# Nanobody design against a Hydrocarboniphaga effusa peptidase-domain protein

Target, the Peptidase S24/S26A/S26B/S26C domain-containing protein of H. effusa: MDDVGISAIDIDRQLVRFPSRTFVAQIEGESMIEAGLLDKDFVVAERESHCRHGDIVVALVDGSVTVKYLRDENGEVFLRPANKAHTDIRPKRELQILGLVVGSFRKMV

Starting binder, a 113-residue nanobody (VHH): DVQLVESGGGLVQPGGSLRLSCAASESLYSINVVAWYRQGPGEQRELVAVIASDGSTSYADSVKGRFTISRDNAKNMVYLLMSNLRPEDTAVYYCNRGNINPWGQGTQVTVSS

Here is the predicted structure of the unmutated complex.
Amino acid sequence: MDDVGISAIDIDRQLVRFPSRTFVAQIEGESMIEAGLLDKDFVVAERESHCRHGDIVVALVDGSVTVKYLRDENGEVFLRPANKAHTDIRPKRELQILGLVVGSFRKMV
Amino acid sequence: DVQLVESGGGLVQPGGSLRLSCAASESLYSINVVAWYRQGPGEQRELVAVIASDGSTSYADSVKGRFTISRDNAKNMVYLLMSNLRPEDTAVYYCNRGNINPWGQGTQVTVSS
Repeated sequence: MDDVGISAIDIDRQLVRFPSRTFVAQIEGESMIEAGLLDKDFVVAERESHCRHGDIVVALVDGSVTVKYLRDENGEVFLRPANKAHTDIRPKRELQILGLVVGSFRKMV
Repeated sequence: DVQLVESGGGLVQPGGSLRLSCAASESLYSINVVAWYRQGPGEQRELVAVIASDGSTSYADSVKGRFTISRDNAKNMVYLLMSNLRPEDTAVYYCNRGNINPWGQGTQVTVSS
């Protein structure tokens, strides 16, 4: 029998720290490819986690939900793609961070 | 670092009014969104009201018609005017730039007879 302290195979515990405030979203498009997040990948996100400059977040921006780097510079909060071919998103009316991205997964089959 | 400091909370009777203040440590001209949140005992923090740099506002259904958010960019202040207060409005109130660190200590509003 394995030692009581060995449970490294539990995928849910590796990705889901707080089931009641964790959700999954699917990536659409190529804006985060330089962060290793490809089209149709899934991200695991936590509501109510403290988000800081440099984190990857799920955010509601001007009516759209997106996954981007959070930037906080000189009092301005904006979202940055991980793709040099894309431009920063600077909210005009609405910004709400919905969750901190803590992991991702990709279905191969 | 941008600091948002909440004040103006207190004890008020049902039906009363209270104005909360949110003082920004940086110019509000560079802060595109400010929102008020509240957290009651044992509850999750919930969005109450939002004001954008263009002056547009939105409100949670539970406070529409009773609360008014406003901003005074020249004074670096955002306000939440709360009218017709109810016991369920009892909470610690926070202002924030869209659920982003850092959070202030908040200001307690207690509505009771």

The site combines target strand residues, including L70, D72, E76, V77 and E94 to I97, with loops around H50 to R52 and R90 to R93. Numbering is sequential along each chain and follows no antibody scheme.

All structures, and all judgments of whether binding rises, falls or holds, are computed rather than measured. Each candidate is one binder mutation, compared with the parent sequence, the best design so far.

## CDR2 and the target's strands

A52->H replaces a CDR2 alanine that rests against target R93. The variant is predicted to be less able to bind. It has no reliable pose, so crowding by the larger ring is only a guess.

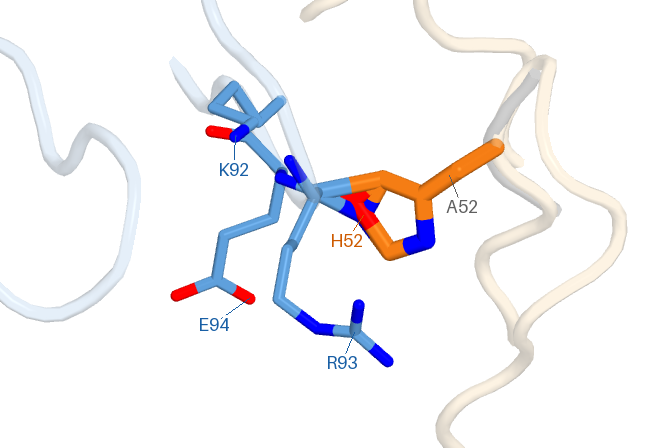
A52->H near target K92, R93 and E94, with the old side chain gray, the new one orange and target residues blue. These views use one predicted model apiece and draw its polar contacts as dashes; the text goes by what most predictions agree on, which may be fewer bonds.

G98->Y changes a CDR3 glycine that shares a backbone hydrogen bond with target I97. Put simply, the binder is expected to stick less tightly. The complex cannot be modelled with confidence, but a backbone this close to the target may leave little room for a side chain.

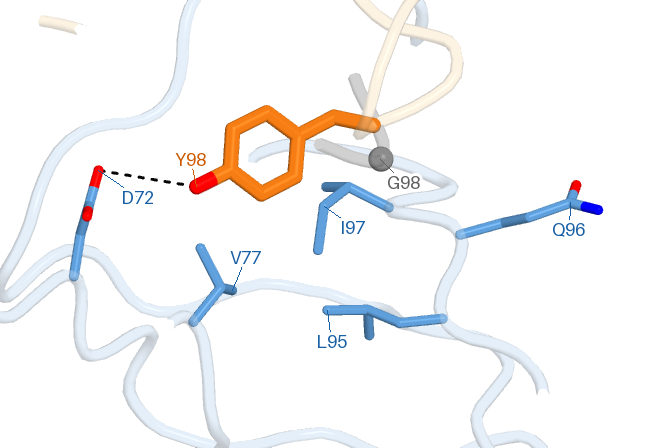
G98->Y with target D72, V77 and L95 to I97.

R97->T removes a CDR3 arginine that makes three target contacts: a salt bridge with D72, a hydrogen bond to the G75 backbone and packing against V77. The variant binds worse, by prediction. Its placement is uncertain, though threonine has neither the charge nor the reach to do the same work.

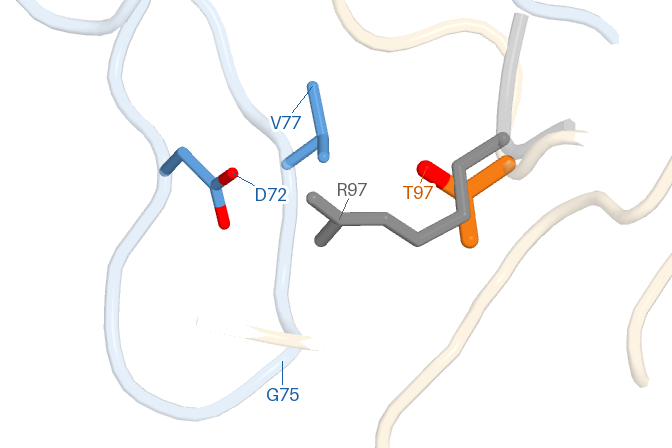
R97->T, laid onto the parent's pose, with target D72, G75 and V77.

R97->A trims the same arginine, which spans target D72, G75 and V77, to a methyl group. The computed verdict is a loss in affinity. Again no dependable pose emerges, and the two candidates together suggest that this position needs a long, positive side chain.

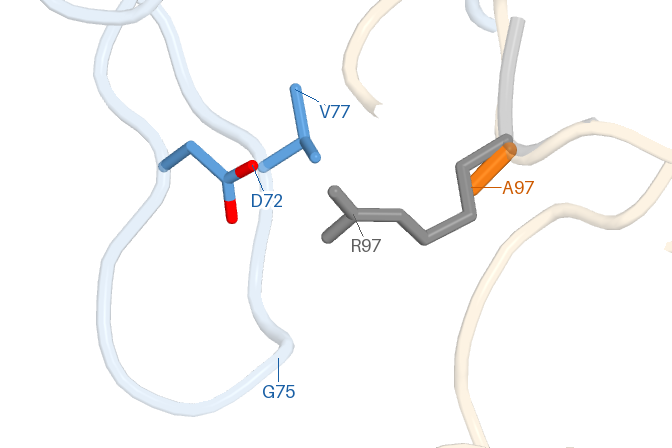
R97->A, superposed on the parent's pose, beside target D72, G75 and V77.

## CDR1 near target E76

N32->R replaces an asparagine that hydrogen bonds to the target backbone at V77 and P91. The variant is predicted to be better able to bind, and it becomes the parent sequence. The arginine forms a salt bridge with target E76 and lies against target R90 and P91. These gains apparently outweigh the nearby like charge of R90.

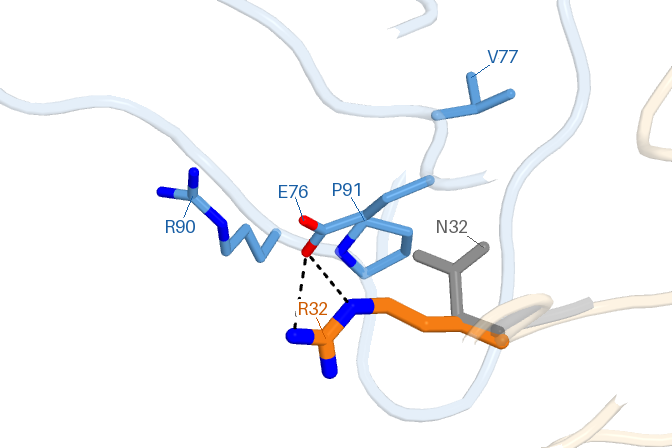
N32->R among target E76, V77, R90 and P91.

## CDR3 between target I97 and the H50 loop

N99->S shortens an asparagine that hydrogen bonds to the backbone of target I97. In short, the binder is expected to hold on far less tightly. That bond may be lost, but there is no trustworthy pose to show it.

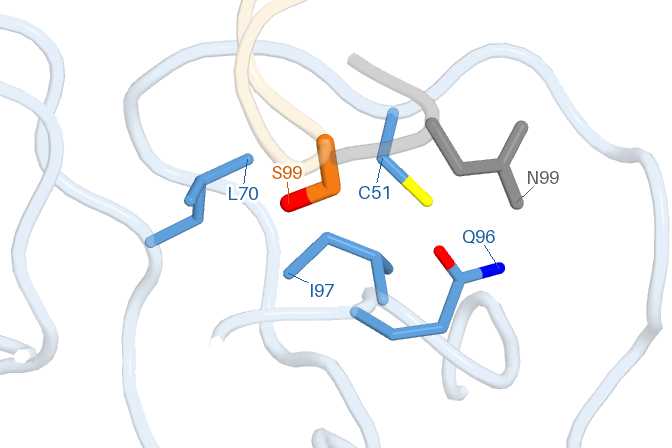
N99->S, laid onto the parent's pose, with target C51, L70, Q96 and I97.

N101->W changes an asparagine that hydrogen bonds to target H50, leans on H50 and R52, and pairs its backbone with that of target C51. The variant is modelled as binding far better and is carried forward. Tryptophan keeps all these contacts, and binder V33 now reaches target P91. The broad indole probably covers the histidine and arginine more fully.

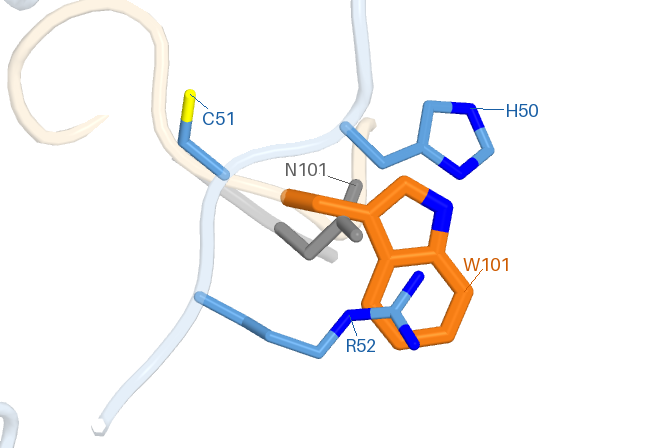
N101->W beside target H50, C51 and R52.

W101->G removes that indole from target H50 and R52. The prediction is a large loss in affinity. No convincing pose results, but the loss fits the idea that the ring's packing matters.

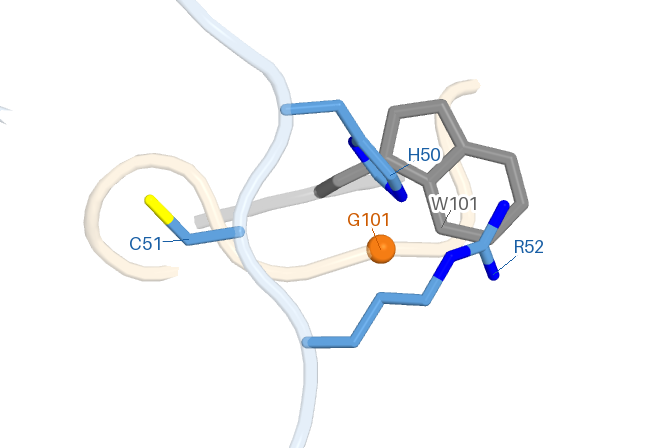
W101->G with target H50, C51 and R52.

I100->F replaces an isoleucine nestled against target L70, V77 and I97. The variant is expected to be less able to bind. Phenylalanine keeps V77 and I97 but misses L70. Binder N99 also stops packing against target I97, and binder W101 loses its backbone bond to target C51, so the rigid ring seems to displace the loop.

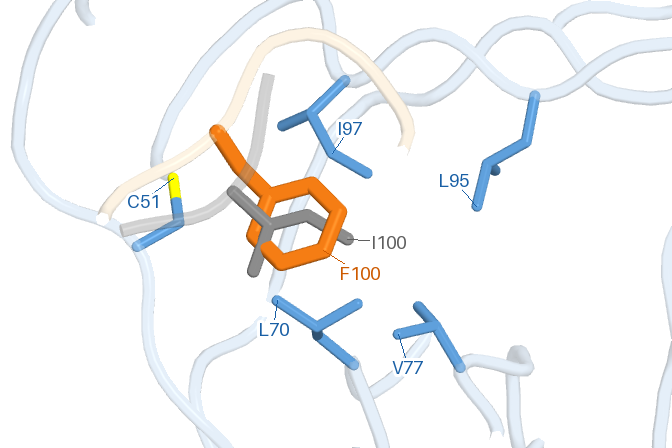
I100->F among target C51, L70, V77, L95 and I97.

## The CDRs along target R90 to I97

R32->Y exchanges the arginine that pairs with target E76 and lies against E76, R90 and P91. Put plainly, the modelled binder sticks far less tightly. Tyrosine touches the same three residues but offers E76 a neutral hydrogen bond, suggesting that charge matters here. Other shifts may contribute: binder V33 moves from target P91 to L95, and binder I100 leaves target L70.

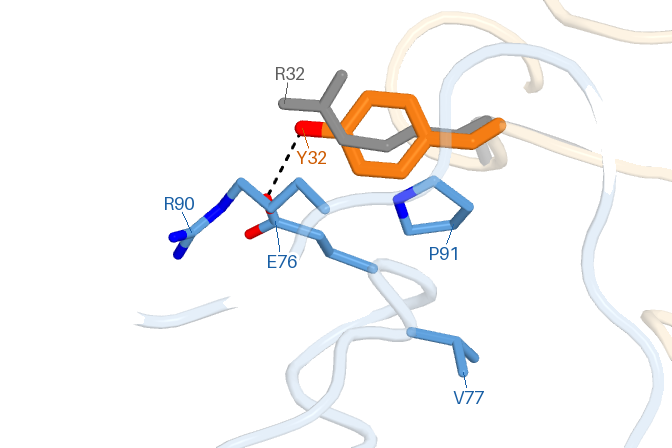
R32->Y with target E76, V77, R90 and P91.

N99->S comes up again in the parent sequence that now carries W101, where the asparagine both touches target I97 and bonds to its backbone. The variant binds far worse, according to the prediction. As before, its pose is too uncertain to explain why.

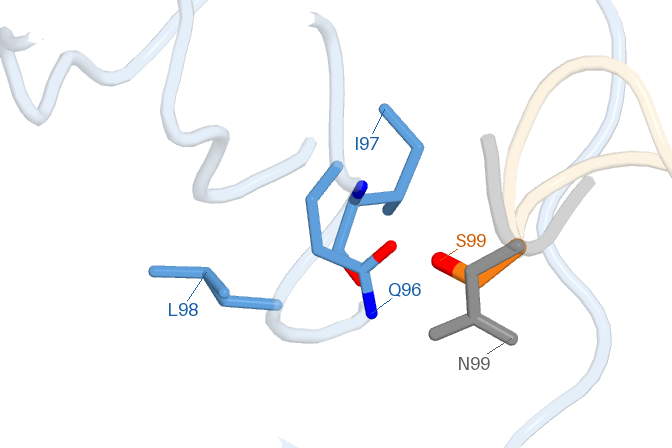
N99->S, superposed on the parent's pose, near target Q96, I97 and L98.

V33->H replaces a CDR1 valine seated against target P91 and E94. The computed result is a loss in affinity. Histidine keeps both contacts and adds a hydrogen bond to the target R93 backbone. However, binder R32 no longer packs against target R90 and P91, nor binder I100 against target L70. The extra bulk probably costs more than the new bond returns.

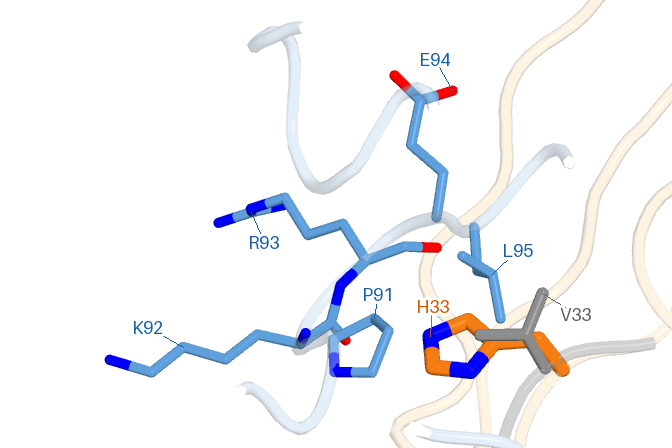
V33->H along target P91 to L95.

A52->D puts a carboxylate in place of the methyl group touching target R93. The variant is predicted to be far less able to bind. A salt bridge might seem plausible, yet no reliable pose appears. Aspartate may be too large, or too costly to strip of water, in this spot.

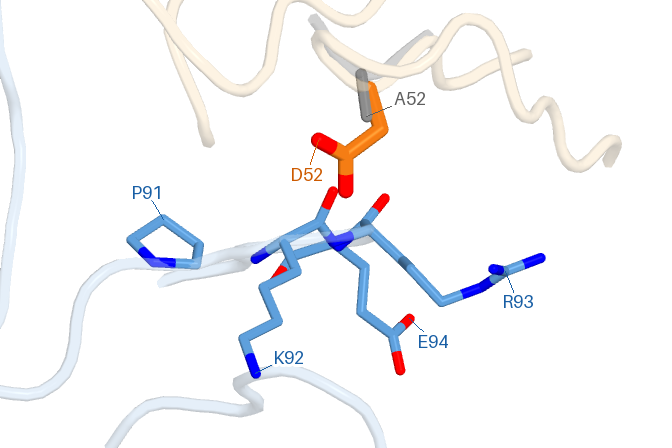
A52->D, laid onto the parent's pose, with target P91 to E94.

N99->G removes the side chain that touches target I97 and bonds to its backbone. Simply put, the binder is expected to stick more tightly, and this becomes the parent sequence. Glycine only grazes target C51 and I97, while binder I100 trades target I97 for D72. The contacts do not explain the gain. Since serine fares badly, glycine's backbone freedom is a likelier cause than smaller size alone.

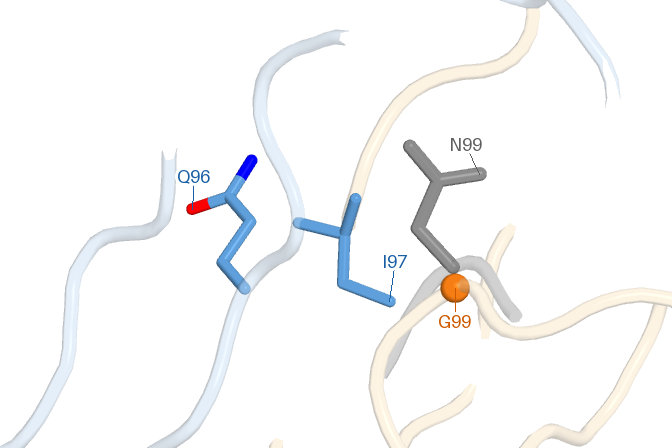
N99->G beside target Q96 and I97.

G98->R adds a long side chain to the glycine whose backbone pairs with target I97. The variant is computed to bind far worse. Arginine lies against target V77 and L95 and hydrogen bonds to the target backbone at P91, K92 and R93, and binder I100 picks up target R52. But the I97 pairing is gone, binder V2 leaves target G75, and binder V33 leaves target P91 and E94. Making room for arginine seems to unseat the binder.

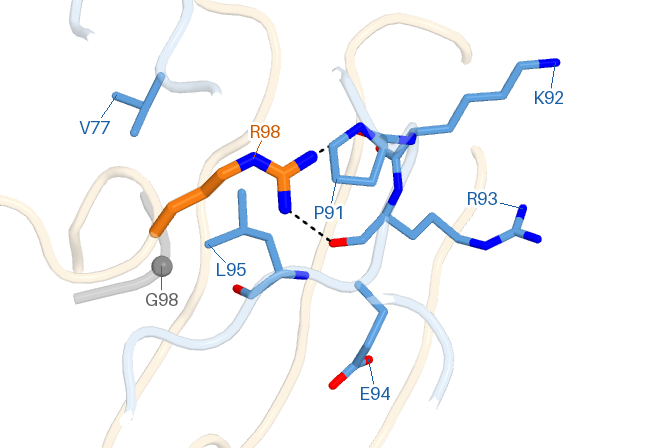
G98->R with target V77 and P91 to L95.

## The target's H50 and R93 loops

W101->G, now in the parent sequence with G99, again takes away the ring lying on target H50 and R52. The forecast is a large drop in affinity. Glycine retains the backbone bond to target C51, while the side-chain packing disappears and binder V33 loses target P91. The backbone bond alone appears insufficient.

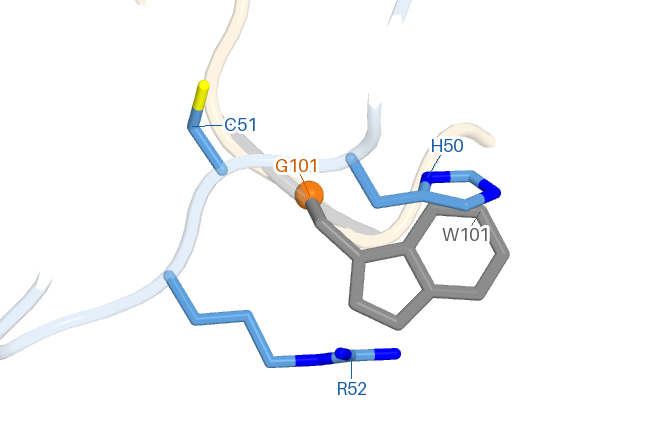
W101->G next to target H50, C51 and R52.

A52->M lengthens the alanine beside target R93 into a flexible, nonpolar side chain. The variant is predicted to be far less able to bind. Methionine touches target P91, K92 and R93, binder Q44 bonds to the target S20 backbone, and binder L47 meets target Q96. Meanwhile binder V2, R32 and V33 lose their packing with target G75, E76 and E94, respectively. Bulk here probably tilts the binder, consistent with the histidine and aspartate results.

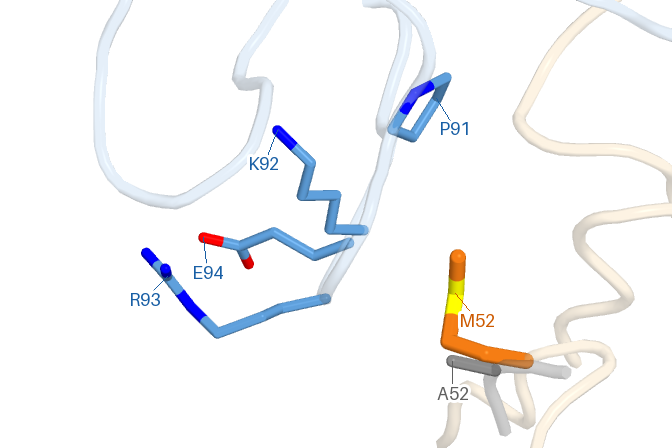
A52->M beside target P91 to E94.

## The whole interface

The best design carries N32->R/N99->G/N101->W. It is predicted to bind far better than the starting binder, and its interface is modelled with confidence.

Final sequence: DVQLVESGGGLVQPGGSLRLSCAASESLYSIRVVAWYRQGPGEQRELVAVIASDGSTSYADSVKGRFTISRDNAKNMVYLLMSNLRPEDTAVYYCNRGGIWPWGQGTQVTVSS

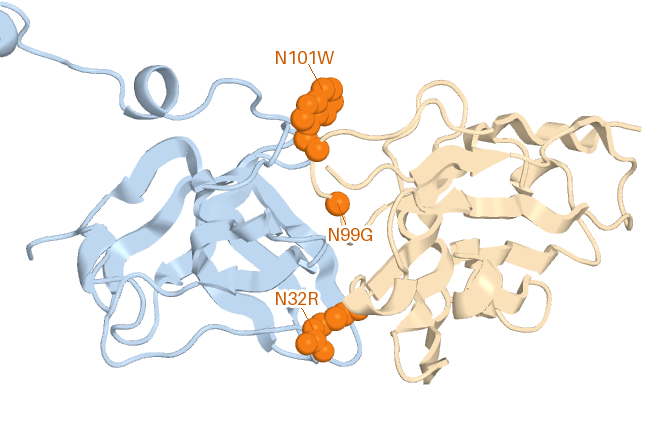
The final complex, with the target pale blue, the binder pale orange and side chains that differ from the start as orange spheres.

The predictions favor two binder arginines facing target acids, R32 with E76 and R97 with D72. They also favor a broad aromatic at binder position 101, over target H50 and R52, and isoleucine rather than phenylalanine at 100, against target L70 and V77. Glycine is preferred at binder position 98, which pairs with the target I97 backbone, and at 99, where serine is strongly disfavored.

The predictions argue against removing either arginine or the tryptophan, and against enlarging binder V33, A52 or G98. Where larger residues at those three positions add contacts, they also disturb existing ones, so compact residues are favored there.